Our target is the copper resistance protein NlpE from Flavobacteriaceae, or possibly one domain of it, and our binder is a nanobody.

Here is the target: MKKILVSALLICGFSSCAQELTCADFKTGEFLIPADSLNAQSFKVTRKDGQQIELDEKGDETLVDIKYKDDCNYILTYNENSKNLDELARYINASGGIRVEVLKIEGDTLTYSGVIENDSLRYEMPGKLVKLK

And here is the starting design: QVKLQESGGGLVQPGESLTLSCAVSVRIDEDFVLGWYRQAPGKQREMVASINSEGNTNYLDSVKGRFTVSRDNTKNTVKLQMNSLKPEDTAIYYCNALDTGNGEIRMYWGQGTQVTVSS

Structure prediction before any mutation:
């Protein structure tokens, strides 16, 4: 029936509202790490040129380096020039950083798994990154 | 809030042994990675040994075979047995706890205990 084909074309005509983002779309731009039931604070994230600037609700910035294995798999390490570097950040860096795997992307929201691992610790932290622009 | 209290530091001769002990103010369970760090004058603090709830350990290379970390969940203690001590082991030793519960990692420190190995 030709109405079904026309309906498919109308959906394509509104493609700007149905396009799926990919991992590459989360490598540069502005993002939000939302608060949830486990983490009461949200963070604004800016990514550019293999770096991530995390801004907390007080306006304090943390500098993070990103080393991509591919668009969906990367390692985060705290930049040593970050003025808010604490002992936990140094512990994470000494363990090789946070290994991130993108699990899924739904609309503007990327869901990931982050892993911190050494001989006495394997800690997995799920999270979300919401694209703002 | 987790409080850590070290004991057992002191002055020893090269080749002697010391046992450090750390009392933990809360029940230690599967969510804790416990350990020891040290800081020599003019140096950054470095991890010496750590132990998880399964008994898996991690050691600084220069202390492997000489130091042994252990935990006693019944007594809420972590210990560092230090054998064959060398002058380069001279430092302030800090007890450390990583609490991995509640969806985040929290790091707790003791106040430190001095270990001095005379030359």
């Amino acid at each position: 029936m030709k109405k079904i084909l026309v309906s498919a074309l109308l959906i394509c005509g509104f493609s700007s509202c149905a396009q799926e983002l990919t991992c590459a779309d989360f490598k540069t731009g502005e993002f939000l790490i939302p608060a949830d039931s486990l983490n009461a604070q949200s963070f604004k994230v800016t990514r550019k040129d293999g770096q991530q600037i995390e801004l907390d609700e007080k306006g304090d910035e943390t500098l993070v380096d990103i080393k991509y294995k591919d668009d969906c798999n990367y390692i985060l390490t705290y930049n040593e020039n970050s003025k808010n570097l604490d002992e936990l950040a140094r512990y994470i860096n000494a363990s090789g950083g946070i290994r991130v795997e993108v699990l899924k992307i739904e609309g503007d929201t990327l869901t990931y798994s982050g892993v911190i691992e050494n001989d006495s610790l394997r800690y997995e932290m799920p999270g979300k990154l919401v694209k703002l622009k | 809030q987790v409080k850590l209290q070290e004991s057992g530091g002191g002055l020893v001769q090269p080749g002697e042994s010391l046992t450090l002990s750390c009392a933990v103010s809360v029940r230690i369970d599967e969510d804790f990675v416990l350990g020891w760090y040290r800081q020599a004058p003019g140096k950054q603090r470095e991890m010496v040994a750590s132990i998880n709830s399964e008994g898996n350990t991690n050691y600084l290379d220069s202390v492997k075979g000489r130091f042994t970390v252990s935990r006693d969940n019944t007594k809420n203690t972590v210990k560092l047995q230090m054998n064959s001590l060398k002058p380069e082991d001279t430092a302030i030793y800090y007890c450390n706890a990583l609490d991995t519960g509640n969806g985040e990692i929290r790091m707790y420190w003791g106040q430190g205990t001095q270990v001095t190995v005379s030359s």

The site on the target takes in a helical patch around E87, L88 and Y91, strand residues including N118, L121 and Y123, and the loop residues L38, N39, D119 and S120. The nanobody meets D119 and S120 with CDR2, and the helix and Y123 with CDR3. Its numbering is sequential and follows no antibody scheme.

All the structures and outcomes you will see are predictions, with no affinity measurements behind them. Each variant is made from the best design so far, which I call the template.

## Variant 1: S50K+N58Y

Relative to the template, S50K+N58Y is predicted to bind far worse. In the template's CDR2, S50 hydrogen-bonds to target S120 and N58 rests against target D119. The variant cannot be placed reliably on the target. Larger side chains may crowd this loop, but we cannot blame either mutation alone. Both are dropped.

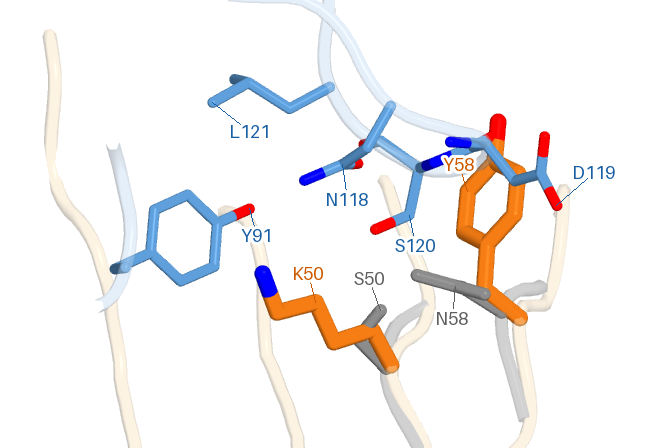
S50K+N58Y is laid onto the earlier pose near target D119 and S120, with old side chains gray, new ones orange and target residues blue. Throughout, dashed lines are the polar contacts of just the one model drawn; the text goes by what most predictions agree on, which may be fewer bonds.

## Variant 2: I51S

According to the prediction, I51S makes the binder about as good as before at holding the target. Isoleucine and serine alike only graze target S120 from this CDR2 position, so there is presumably little to lose. The template stays.

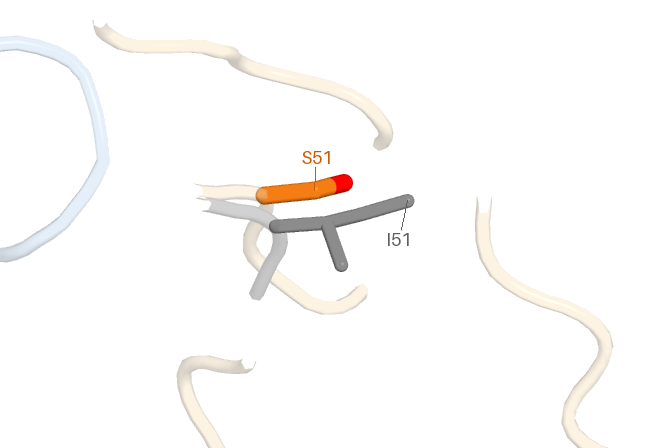
I51S is shown with no target residue near enough to draw.

## Variant 3: V33T+N56Q

If the binder takes on V33T+N56Q, its engagement with the target is expected to be impaired. In CDR1, position 33 trades packing against target L121 for a hydrogen bond to the backbone of target S120. Position 56, in CDR2, stays peripheral. The polar bond may be poor compensation for a nonpolar contact, though the mutations are not separated. We keep neither.

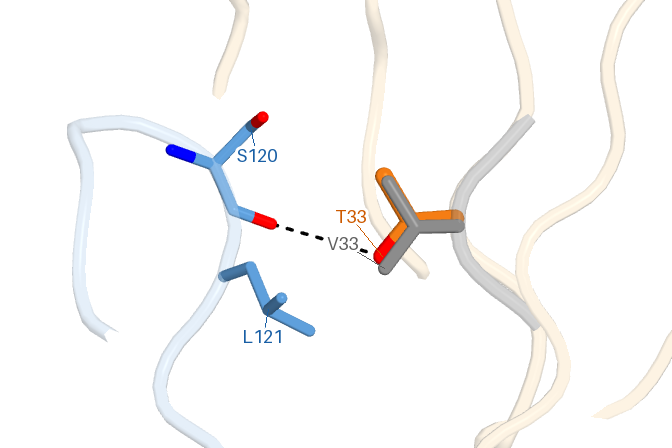
V33T appears beside target S120 and L121.

## Variant 4: L98Y

By the model's reckoning, the L98Y variant is a much weaker binder than the template. L98, in CDR3, lies against target Y91, and with tyrosine no dependable pose emerges. I infer that the larger ring does not fit beside the helix, and leucine stays.

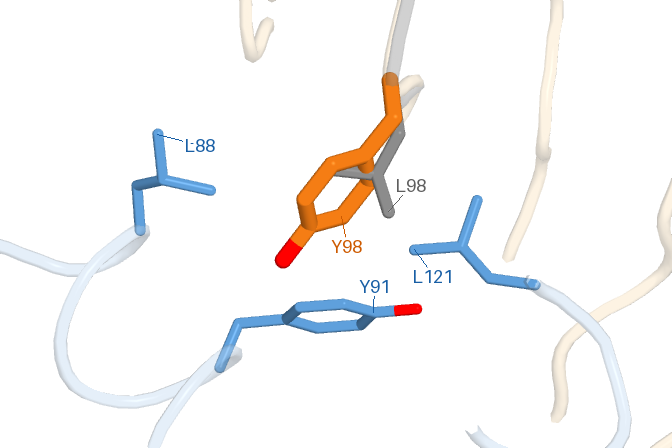
L98Y is laid onto the earlier pose, with target L88, Y91 and L121.

## Variant 5: M107F

Compared with the template, M107F is predicted to bind worse. Both side chains reach from CDR3 to target E87, L88 and Y91, so the contacts do not explain the loss. Perhaps flexible methionine, which we retain, follows the helix surface better than a rigid ring.

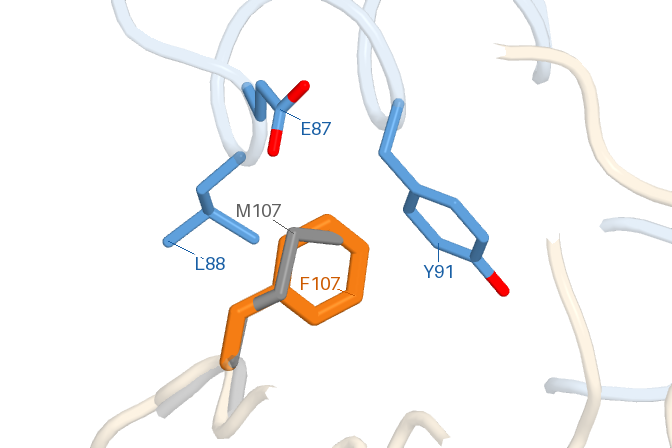
M107F faces target E87, L88 and Y91.

## Variant 6: I105L

The prediction is that I105L makes the binder better at holding the target. This CDR3 residue sits against target L88 and Y123 before and after, while framework R45 gains a contact with target E87. Leucine is similarly hydrophobic but branches farther from the backbone, which may let it settle more comfortably. This becomes the template.

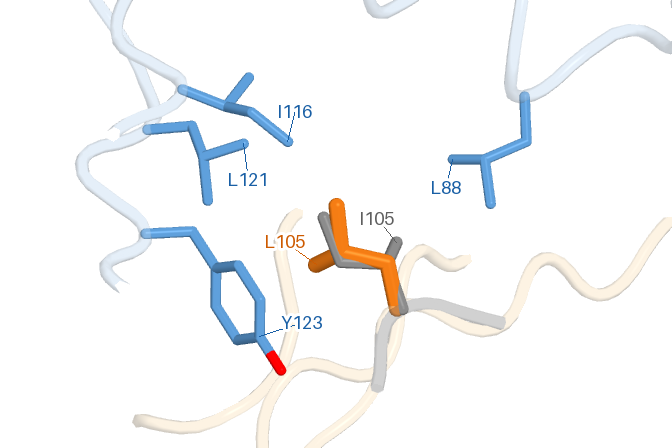
I105L is shown among target L88, I116, L121 and Y123.

## Variant 7: L98A

With L98A, engagement with the target is expected to be severely impaired. In the current template, L98 touches target Y91 and L121; with alanine, the model finds no convincing placement. Both a larger and a smaller residue fare badly, which suggests a close requirement for size. We keep leucine.

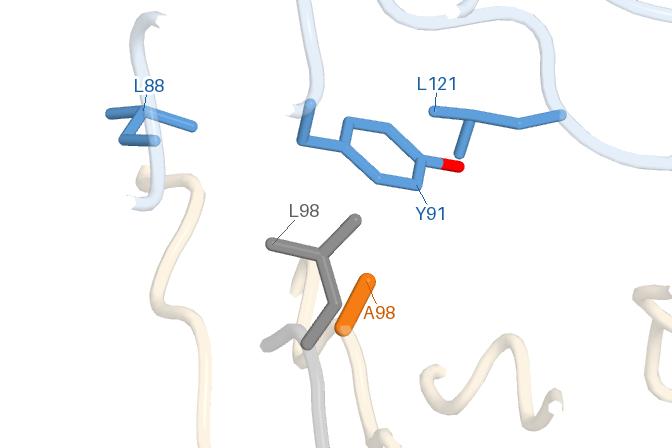
L98A is shown with target L88, Y91 and L121.

## Variant 8: N58I+E104Q

The model rates N58I+E104Q a stronger binder than the template. Where N58 leans on target D119, I58 spreads across target N118, D119 and S120. In CDR3, position 104 keeps its backbone hydrogen bond to target Y123 while shedding a negative charge. Broader packing may help, and so may less charge near an acidic target, but we cannot divide the credit. Both mutations enter the template.

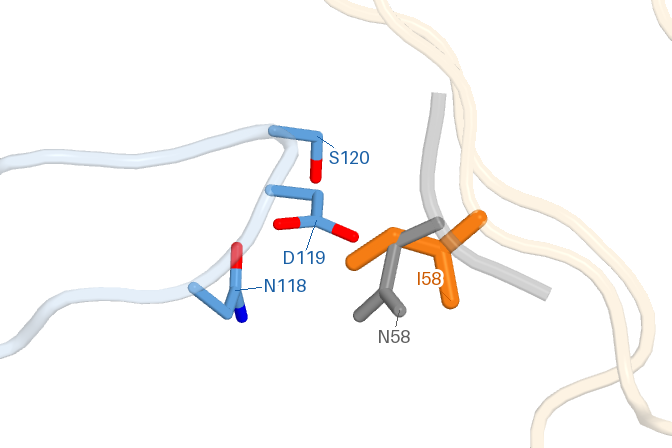
N58I sits beside target N118, D119 and S120.

## Variant 9: D29N

Relative to this template, D29N is predicted to bind about the same. Neither residue makes a lasting contact with the target from this CDR1 position, so its charge seems unimportant. We do not adopt it.

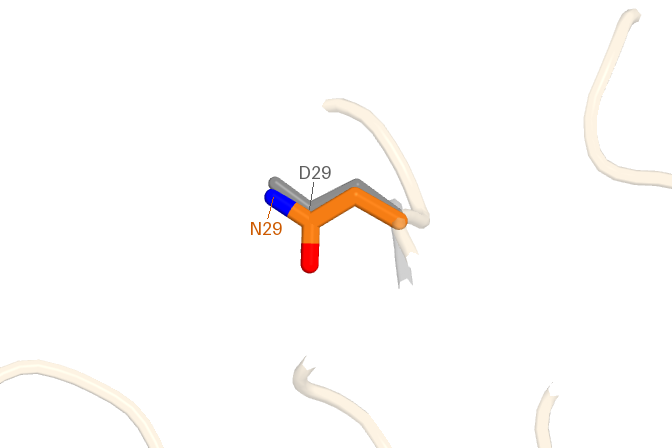
D29N has no target residue close enough to be drawn.

## Variant 10: D29N+F32Y

According to the prediction, D29N+F32Y leaves the binder's hold essentially unchanged. Position 32, also in CDR1, is like position 29 in lacking a steady partner on the target before or after. The template is unchanged too.

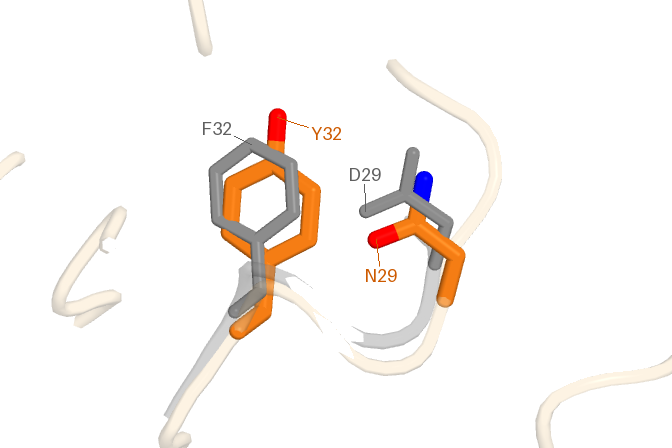
D29N+F32Y is shown with no target residue in drawing range.

## Variant 11: F32Y

If the binder takes on F32Y alone, its engagement is expected to be roughly preserved. The added hydroxyl finds no stable contact with the target, and the result argues against two effects cancelling in the previous pair. We stay with phenylalanine.

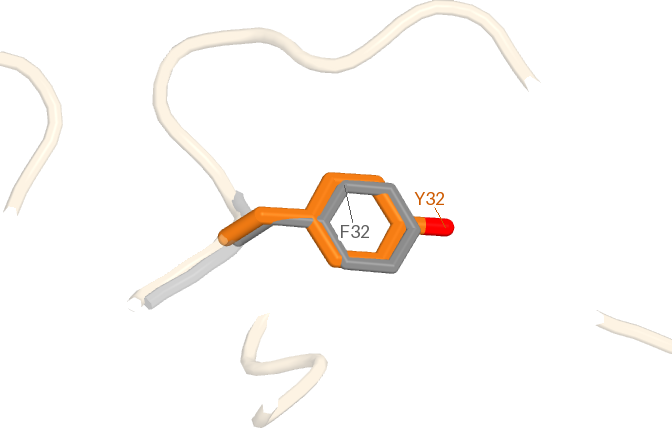
F32Y appears without any target residue near enough to include.

## Variant 12: I58Q+G103R

By the model's reckoning, I58Q+G103R is a weaker binder than the template. Q58 hydrogen-bonds to target N118 and S120, but no longer packs against S120. In CDR3, R103 keeps the backbone bond to target Y123, touches target L38 and forms a salt bridge with target D36. Elsewhere, binder Q44 gains a hydrogen bond to target R90, as does the backbone of binder N102 to target Y123.

So why the loss? Burying polar groups costs them their water, and replacing glycine may strain the loop. Either could be responsible, and we take neither mutation.

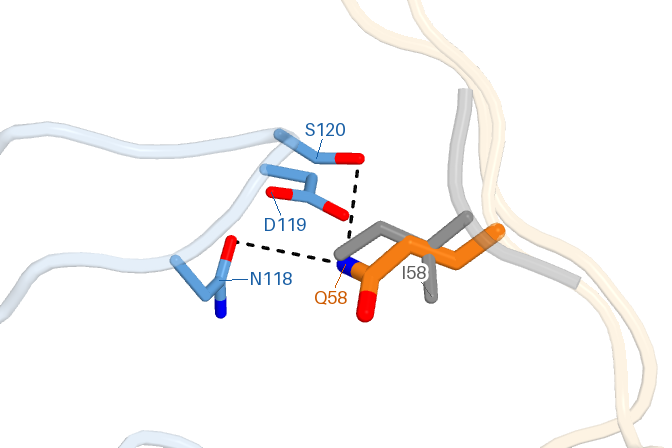
I58Q is shown against target N118, D119 and S120.

## Variant 13: V33H+L98I

Against the template, V33H+L98I is predicted to bind far worse. V33 now rests on target S120; histidine bonds to that residue's backbone and contacts target L121. I98 still meets target Y91. These contacts do not account for so large a drop. Histidine's bulk or isoleucine's branching might, and both are set aside.

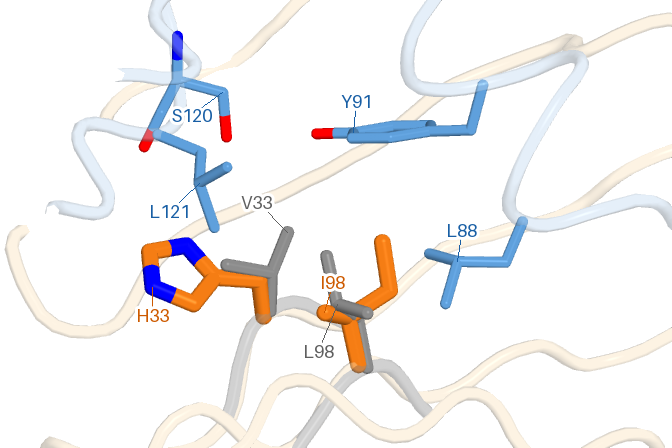
V33H+L98I appears with target L88, Y91, S120 and L121.

## Variant 14: G103W

G103W is predicted to make the binder worse at holding the target. Tryptophan reaches target L38, but the backbone hydrogen bond to target Y123 disappears. As with arginine, which keeps that bond, a large side chain may disturb a loop shape that suits glycine. G103 remains.

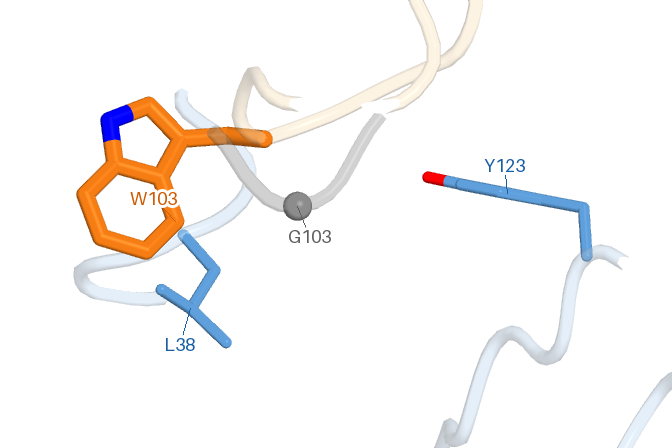
G103W is shown with target L38 and Y123.

## Variant 15: V33G

With V33G, engagement is expected to be impaired. Glycine loses valine's contact with target S120, and the hydrogen bond from binder S50 to that serine goes too. Binder Q104 gains packing and a hydrogen bond with target N39, apparently not enough to compensate. Valine may help seat the target loop, and it stays.

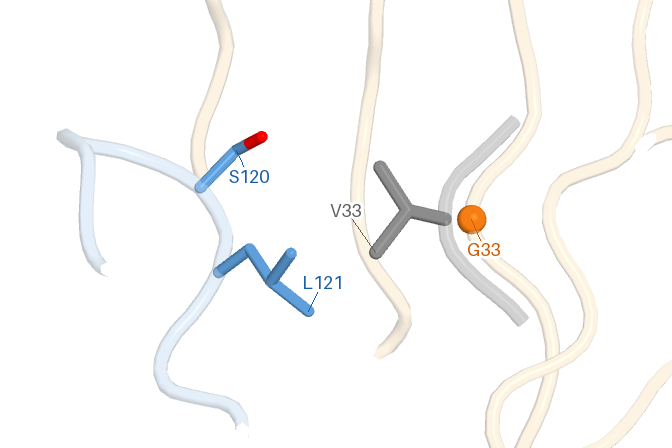
V33G is shown near target S120 and L121.

## What the target wants

The best design overall is I105L+N58I+E104Q, predicted to bind better than the start, with a confidently modelled interface.

Here is its sequence: QVKLQESGGGLVQPGESLTLSCAVSVRIDEDFVLGWYRQAPGKQREMVASINSEGNTIYLDSVKGRFTVSRDNTKNTVKLQMNSLKPEDTAIYYCNALDTGNGQLRMYWGQGTQVTVSS

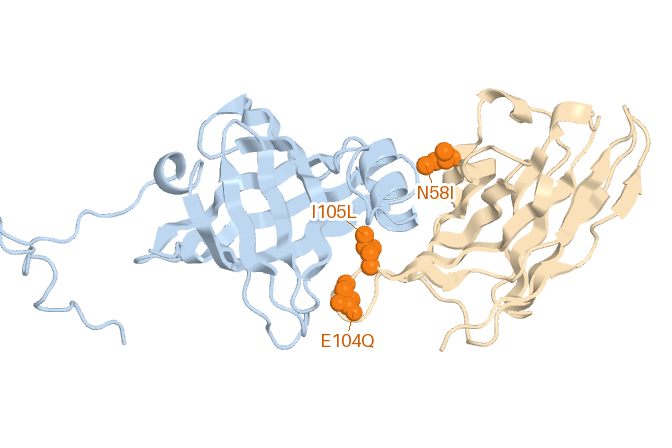
The whole final complex shows the target in pale blue, the binder in pale orange and the side chains that differ from the start as orange spheres.

Against the target helix, the predictions favor nonaromatic, hydrophobic side chains in CDR3: leucine at 98 on target Y91, leucine at 105 between target L88 and Y123, and methionine at 107. Framework R45 and W109 flank target E87. Binder T100 rests on target Y123, which the backbones of G103 and Q104 also hold.

Around target S120, they favor valine at binder position 33 and retain the compact hydrogen-bonding residues S50 and N52. Isoleucine at 58 is favored in company with glutamine at 104. The mutations tried at 29, 32 and 51 make little predicted difference.

They advise against resizing L98, removing the side chain of V33, or putting a ring at 103 or 107. Less certainly, because the mutations come in pairs, they disfavor polar residues at 33 and bulk at 50 and 58. Here a good fit appears to matter more than added polar bonds.